# Shaping a minibinder for a Flavobacteriales DUF2490 protein

A phenylalanine sat on one of the target's strands, an oily ring in a site otherwise crowded with arginines and acidic side chains. That target was a DUF2490 domain-containing protein from a Flavobacteriales bacterium, and facing it was a helical minibinder of 72 residues.

Target sequence: MMRHLLPLLALLCVLDLFGQGEPMRRPATSTEYWMSAGVEVKPFRKPSGRIFEKRFFRKFRSYVELGYRSQENITDSRLLYTTIGGRYRENKHLAFGLDYRYNWRDRFSRNTGRIDGQVTLSEEFGDFEADYRINYQHEFTEIDELRSVIRNRVQVEYNAPKFPLDPVASVEVFNALDPQVKGVIGMRYTLSVKFDLGKDHDFEVGIRHDREQGIPDPRYRYIFLVAYEHTLRWD

Starting binder: SREEISRLLEELKREGWVPPGKSPRDEARVILRRLIFFRFTGHLTDQERRLMVALRRFLDEEAAARAAAAAA

Modelled complex:
Amino acid sequence: MMRHLLPLLALLCVLDLFGQGEPMRRPATSTEYWMSAGVEVKPFRKPSGRIFEKRFFRKFRSYVELGYRSQENITDSRLLYTTIGGRYRENKHLAFGLDYRYNWRDRFSRNTGRIDGQVTLSEEFGDFEADYRINYQHEFTEIDELRSVIRNRVQVEYNAPKFPLDPVASVEVFNALDPQVKGVIGMRYTLSVKFDLGKDHDFEVGIRHDREQGIPDPRYRYIFLVAYEHTLRWD
Amino acid sequence: SREEISRLLEELKREGWVPPGKSPRDEARVILRRLIFFRFTGHLTDQERRLMVALRRFLDEEAAARAAAAAA
């Protein structure tokens, strides 16, 4: 028994080492689950007025977000992340954002850091709010030179009168910043509803579809998302 | 190595990652495009990340060789 098991166990160990890497093949269609919870702080609200008269402090918000993503099964964890960021709203039509995200990934992937810089243009017309966001995304890695994309998103929200759900639809285009691979590499479509459970507790639930562009046999990803944000006020 | 890249491209074609292309350069660009999109919308495994690095190096060397030939 021992003589026959040792060579077999050695072979199985070698096969297991090569089998530990995730296969290159990805399914043509896959399902993911994305969950997040965040806190946004409006650091300056005036009961006294004089301490917080500077426009910068009224227009600035900080936030922290924790996110969880799984694939195929809700318990099959692929990503846990934390984002820290700031948002500055110049006026009702223009906002800026800058954030940093750190990704803790599964054992088959390396952890990464990511910076996003954003400009958002917003307009209201009737019960609708539309926004356009351009986002520069830069991801840090030890050995990879291509680390950036530009993302352009158009979003429309309907603030339904006397109805607790606000439908939202968006389209986002991904452009790689790479000398070898230029142009649109993919699209992200989102359909969701926003609602609150009391003041300062905001939820979004929806479906997202990520689709490759410029590839003859594209892979399709479908994402169920749930997001929560708490607005923390002090004063 | 280029021999490893050729073998890997043939394997990826068998698995349906890329249809047969006009050249290894075109095939590598399709795969690289796919990997870049996966990276920024989801994740890459370590194997996929290593593949992306190898394909980029291959494409950079091809571009440098073409530039050198054009300058001569």

Every structure and outcome here came from computer prediction, and none from a laboratory measurement. Each step placed mutations on the best design so far, which we'll call the template, and was judged against it.

## The second helix and its neighbors

We began with R39V and R56H. Binder R39, on the second helix, formed a salt bridge with target E139, while R56, on the third, paired with target D178 and lay against E145.

Predicted binding was sharply reduced. The variant had no reliable placement on the target, so there were no new contacts to read. Losing the charge pairs may have mattered, but this step could not apportion the blame.

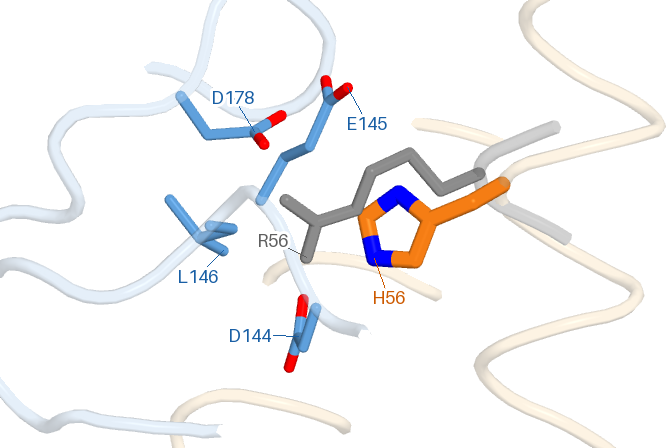
R56H overlaid on the template's pose near target E145, L146 and D178, with the old side chain gray, the new one orange and target residues blue. Only one of the repeated predictions is pictured each time, with dashes for its possible hydrogen bonds; the description keeps to bonds found in a majority of the models.

The second step combined R39L with F40H. It again removed the bridge to target E139, and it replaced a binder ring that rested on target Q137, R147, S148 and V149.

This pair came out ahead in the prediction and became the template. Binder L39 lay against target E139, T141 and R147, so the salt bridge was evidently dispensable here. H40 kept the old ring's neighbors and added hydrogen bonds to target Q137, R114 and the backbone of R147, although binder I36 and T41 lost some contacts. A ring that can also hydrogen bond plausibly suited this partly polar patch, but the mutations shared the credit.

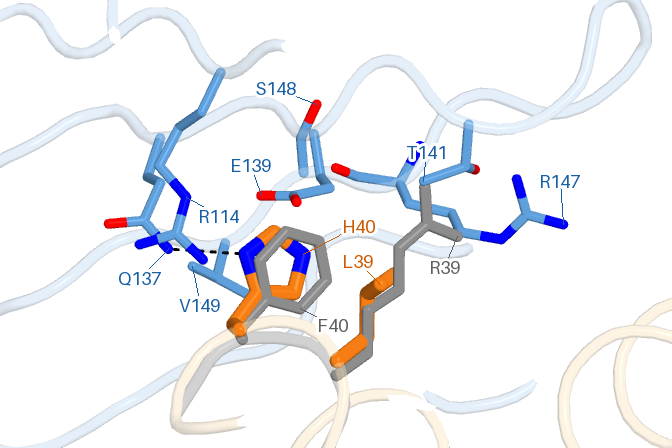
F40H and R39L among target R114, Q137, E139, T141, R147 and V149.

Next came L12Q and R33V. Binder L12, in the first helix, had no consistent contact with the target. R33 lay along target V181 and I185 and hydrogen bonded to the backbone of V184 and Q213.

The variant was predicted to bind far more weakly, with no dependable pose. Valine has neither arginine's reach nor its hydrogen bond donors, though a polar residue at 12 might also have unsettled the binder's fold.

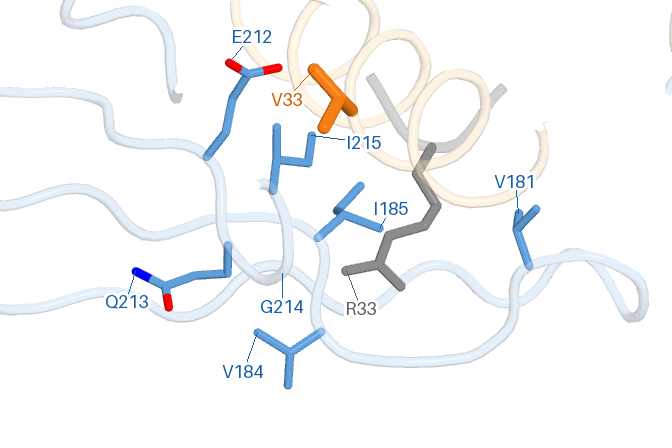
R33V overlaid on the template's pose near target V181, V184, I185 and Q213.

The fourth step tried F37I and H40K. Binder F37 nestled against that target phenylalanine, F174, along with I185, G186 and the stretch from D210 to E212. H40 held the polar contacts around target Q137.

These mutations were predicted to be strongly deleterious, and the complex was left uncertain. Isoleucine probably could not cover the same broad surface, and lysine would bring positive charge toward target R114 and R147. Either could have contributed.

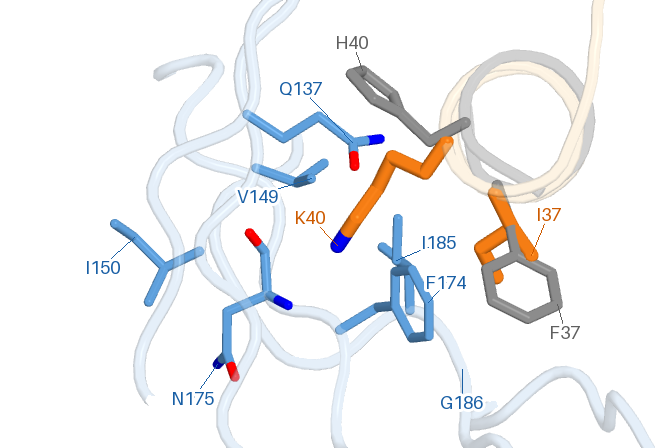
H40K and F37I overlaid on the template's pose near target Q137, V149, F174 and I185.

## The connecting loop and the flanking helices

We then had E15D, in the first helix, and G42E, in the loop after the second. Both original binder residues used backbone hydrogen bonds, E15 to target R219 and G42 to target R105.

Predicted binding was essentially unchanged, and the template stayed. Yet binder D15 formed a salt bridge with target R25, and E42 paired with target R26, R219 and R221. E42 also approached the like-charged target E32, while binder R34 and D46 lost hydrogen bonds to the target backbone. Those costs may have offset the gains. Remember that new salt bridges need not improve a design.

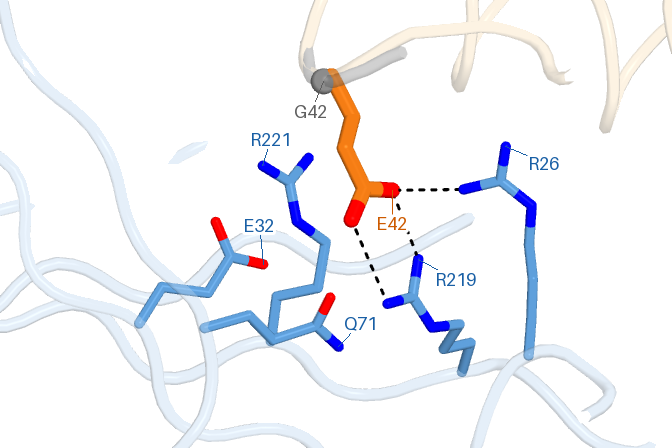
G42E among target R26, E32, R219 and R221.

The sixth step put E48M, R49W and L59N into the third helix. Binder E48 touched target M24 and paired with R26. R49 lay against target E142 and the like-charged R110, and L59 rested on target Q180.

The trio fell far behind in the prediction, without a trustworthy binding mode. The lost salt bridge and the bulk of tryptophan were both possible causes.

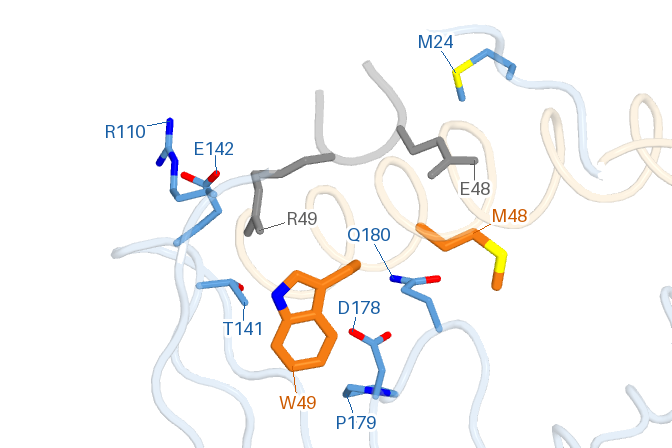
R49W and E48M overlaid on the template's pose near target M24, R110, T141 and E142.

I36E and D60N followed. Binder I36, on the second helix, touched target I185, and D60, on the third, hydrogen bonded to target Q180.

Predicted binding dropped steeply, and no pose could be trusted. A carboxylate is a poor partner for an isoleucine, which offered one explanation, but the milder-looking D60N could not be cleared.

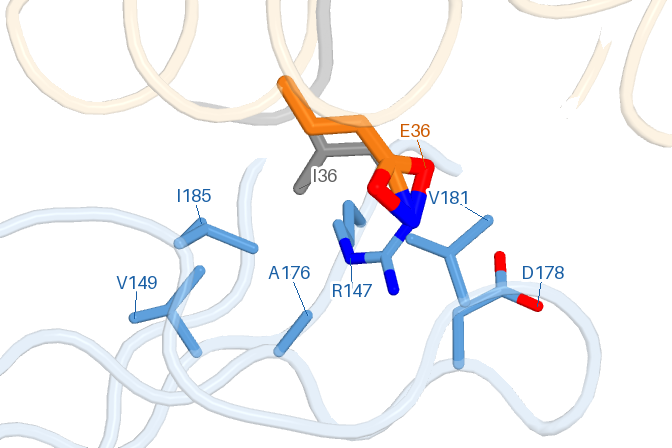
I36E near target V149, D178, V181 and I185.

The eighth step paired H43N with R49K. In the loop, binder H43 leaned on target R105 and hydrogen bonded through its backbone to target R26. R49 sat between target R110 and E142.

The pair was predicted to be neutral and was not carried forward. Binder N43 kept the bond to R26 and added others to target R105, D106 and the backbone of R78, while binder T45 gained contact with target F108. K49 left its old neighbors but came near R105, another positive charge. These positions seemed to tolerate modest polar substitutions.

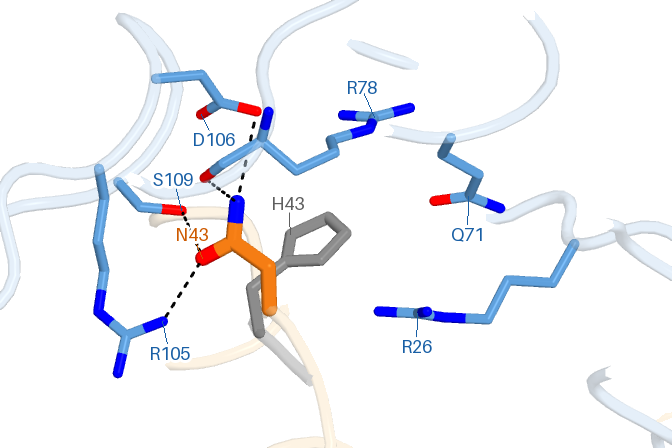
H43N among target R26, R78, R105 and D106.

## The middle of the second helix and the surrounding contacts

Then came R34L, together with D60N. Binder R34 formed a salt bridge with target E212, lay against I215 and hydrogen bonded to the backbone of D217, all close to the like-charged R219. D60 supplied the bond to target Q180.

Here the design was predicted to bind much more weakly and found no convincing position. Leucine could preserve some greasy contact but none of arginine's polar bonds. D60N remained a second suspect.

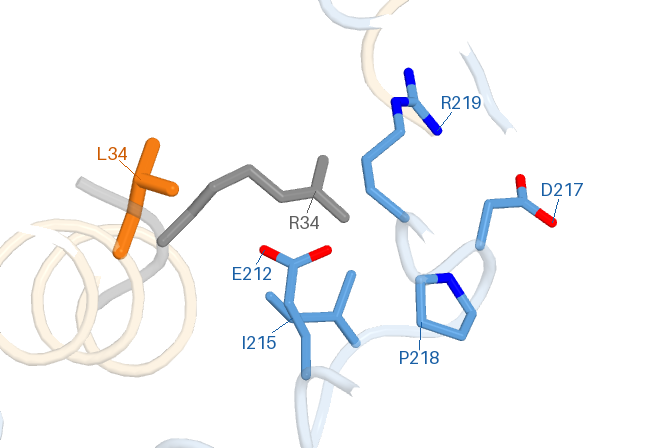
R34L overlaid on the template's pose near target E212, I215, D217 and R219.

The tenth step joined L12E, I36V and R49H. Binder L12 had no regular target partner, I36 touched target I185, and R49 contacted target R110 and E142.

The predicted effect was severely deleterious, leaving the pose unresolved. The contacts did not explain so large a loss. Position 12 had now twice turned polar in a variant that fared badly, hinting at a role in folding without establishing one.

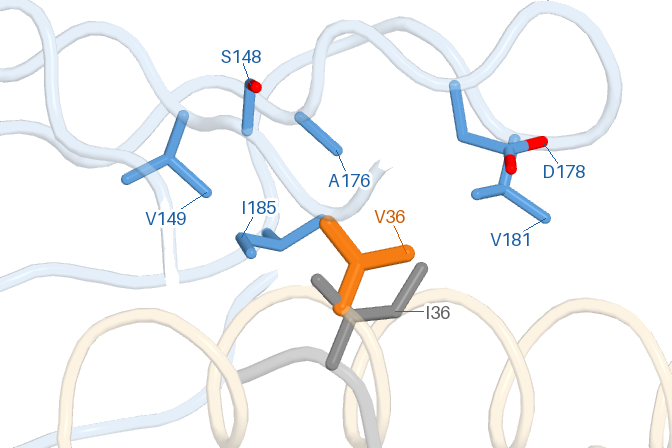
I36V overlaid on the template's pose near target V149, V181 and I185.

R34H, L44W and D46Y came next. Besides giving up binder R34's bridge to target E212, this step altered L44, whose backbone bonded to target S109. It also altered D46, which touched S109 and bonded to the backbone of target F108 and R110.

This variant came out well behind in the prediction, with no secure placement. Histidine is shorter than arginine and usually uncharged, and the large new rings may have crowded a loop that met the target at close range.

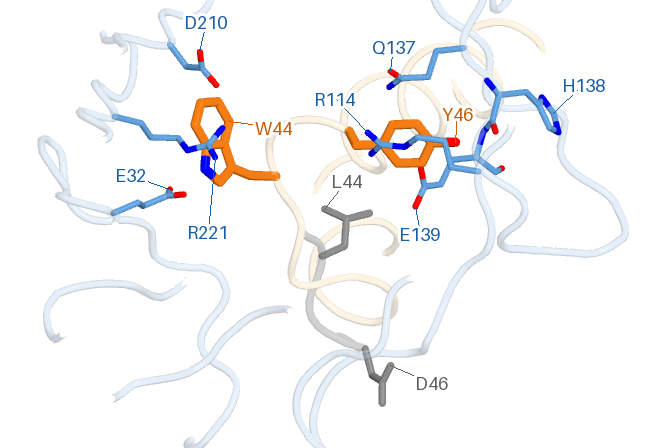
D46Y and L44W overlaid on the template's pose, with target E32, R114, Q137, E139 and R221 drawn.

The twelfth step combined R34W, T45W and E48K. Binder R34 and E48 were paired with target E212 and R26, respectively, whereas T45 only grazed target F108 and S109.

Predicted binding was greatly reduced, and the docking was unreliable. The mutations removed those charge pairs and could have set a lysine against target R26, so electrostatics may have contributed, as may the added bulk.

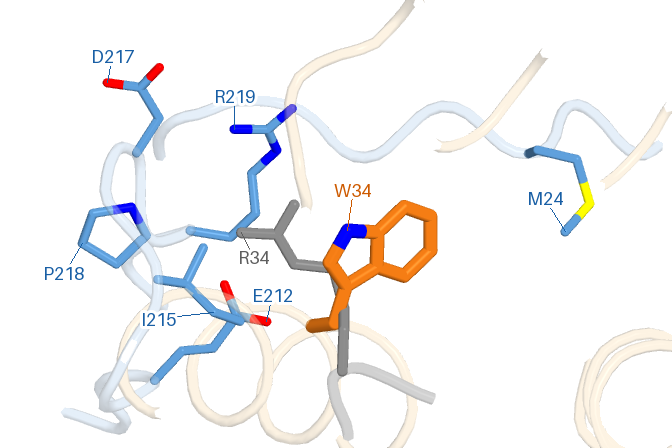
R34W overlaid on the template's pose near target E212, I215, D217 and R219.

R34L then returned alongside R49N. The original binder arginines contacted target E212, I215 and D217 from position 34, and target R110 and E142 from position 49.

Once more the variant was predicted to bind far more weakly, with no credible pose. Every replacement of R34 had accompanied a large loss, whatever its companions. That suggested its charge and reach mattered, although it was never changed alone.

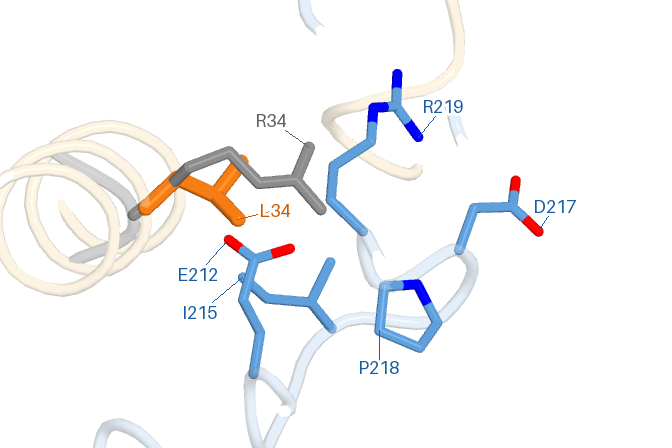
R34L overlaid on the template's pose beside target E212, I215 and D217.

## Where the second helix meets the loop

The fourteenth step brought I36H, F37I and H43Y. Binder I36 and F37 both touched target I185, with F37 extending to F174 and its neighbors. H43 contacted target R26 and R105.

The combination was predicted to be highly deleterious, and its pose was uncertain. F37I had now appeared in two such variants, consistent with a need for a flat ring there, though the other mutations may have contributed.

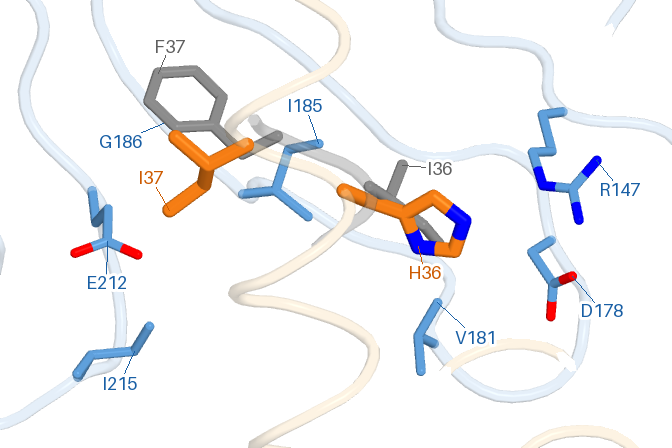
F37I and I36H overlaid on the template's pose near target V181, I185, G186 and E212.

We then had F38S, T41S and G42R. Binder F38 lay against target R26, E212 and R219. T41 touched target F174 and hydrogen bonded to R221, and G42 bonded through its backbone to target R105.

Predicted binding was greatly improved, and this variant became the template. Binder S38 only brushed target R221. S41 kept a hydrogen bond to R221, lay against target W34 and bonded through its backbone to target R69. R42 rested along target R25 and R78 despite sharing their charge. Binder H40 gained a backbone bond to R69 but lost some earlier bonds, and L39 left target E139.

The smaller side chains may have let this segment settle differently against the strands, but no mutation was isolated. Charge matching did not explain the result, since glutamate at 42 had belonged to a neutral variant.

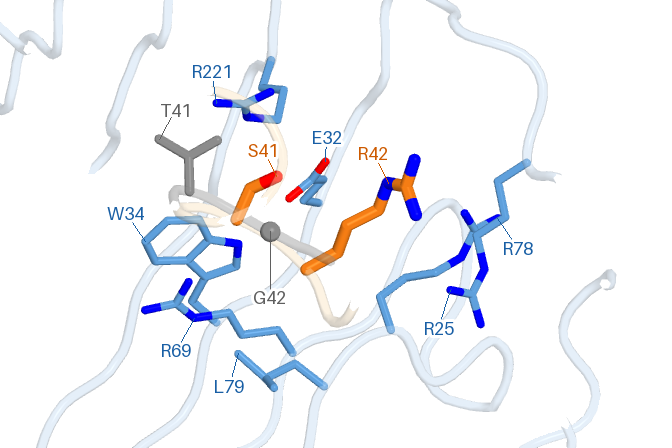
T41S and G42R among target R25, W34, R69, R78 and R221.

## What this target wants from a binder

That design was the best overall, carrying F38S, R39L, F40H, T41S and G42R. It came out far ahead of the start in the prediction, with a confidently modelled interface.

Final binder: SREEISRLLEELKREGWVPPGKSPRDEARVILRRLIFSLHSRHLTDQERRLMVALRRFLDEEAAARAAAAAA

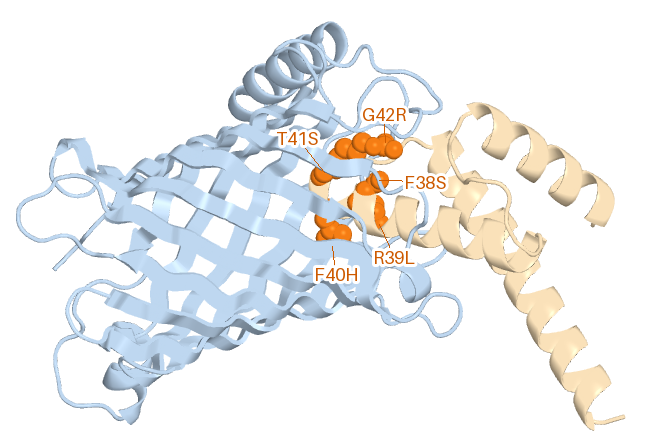
The final complex, with the target pale blue, the binder pale orange and side chains that differ from the start as orange spheres.

The predictions favored an interface carried by the binder's second helix, though each preference was inferred from grouped mutations. They favored arginine at 33 to reach the target backbone around V184, arginine at 34 to pair with target E212, isoleucine at 36 against target I185, and phenylalanine at 37 against target F174. Further along, they favored leucine at 39 with histidine at 40, by target R147 and Q137, and serines at 38 and 41 together with arginine at 42.

Support came from binder L44 and D46 along the target's F108 to R110 loop, E48 by target M24 and R25, R56 paired with target D178, and D60 bonded to target Q180. The predictions argued against stripping the arginines from 33 and 34, removing the ring at 37, replacing I36, making L12 polar or adding large rings at 44 to 46. They gave no reason to add acidic residues simply because the target was rich in arginine.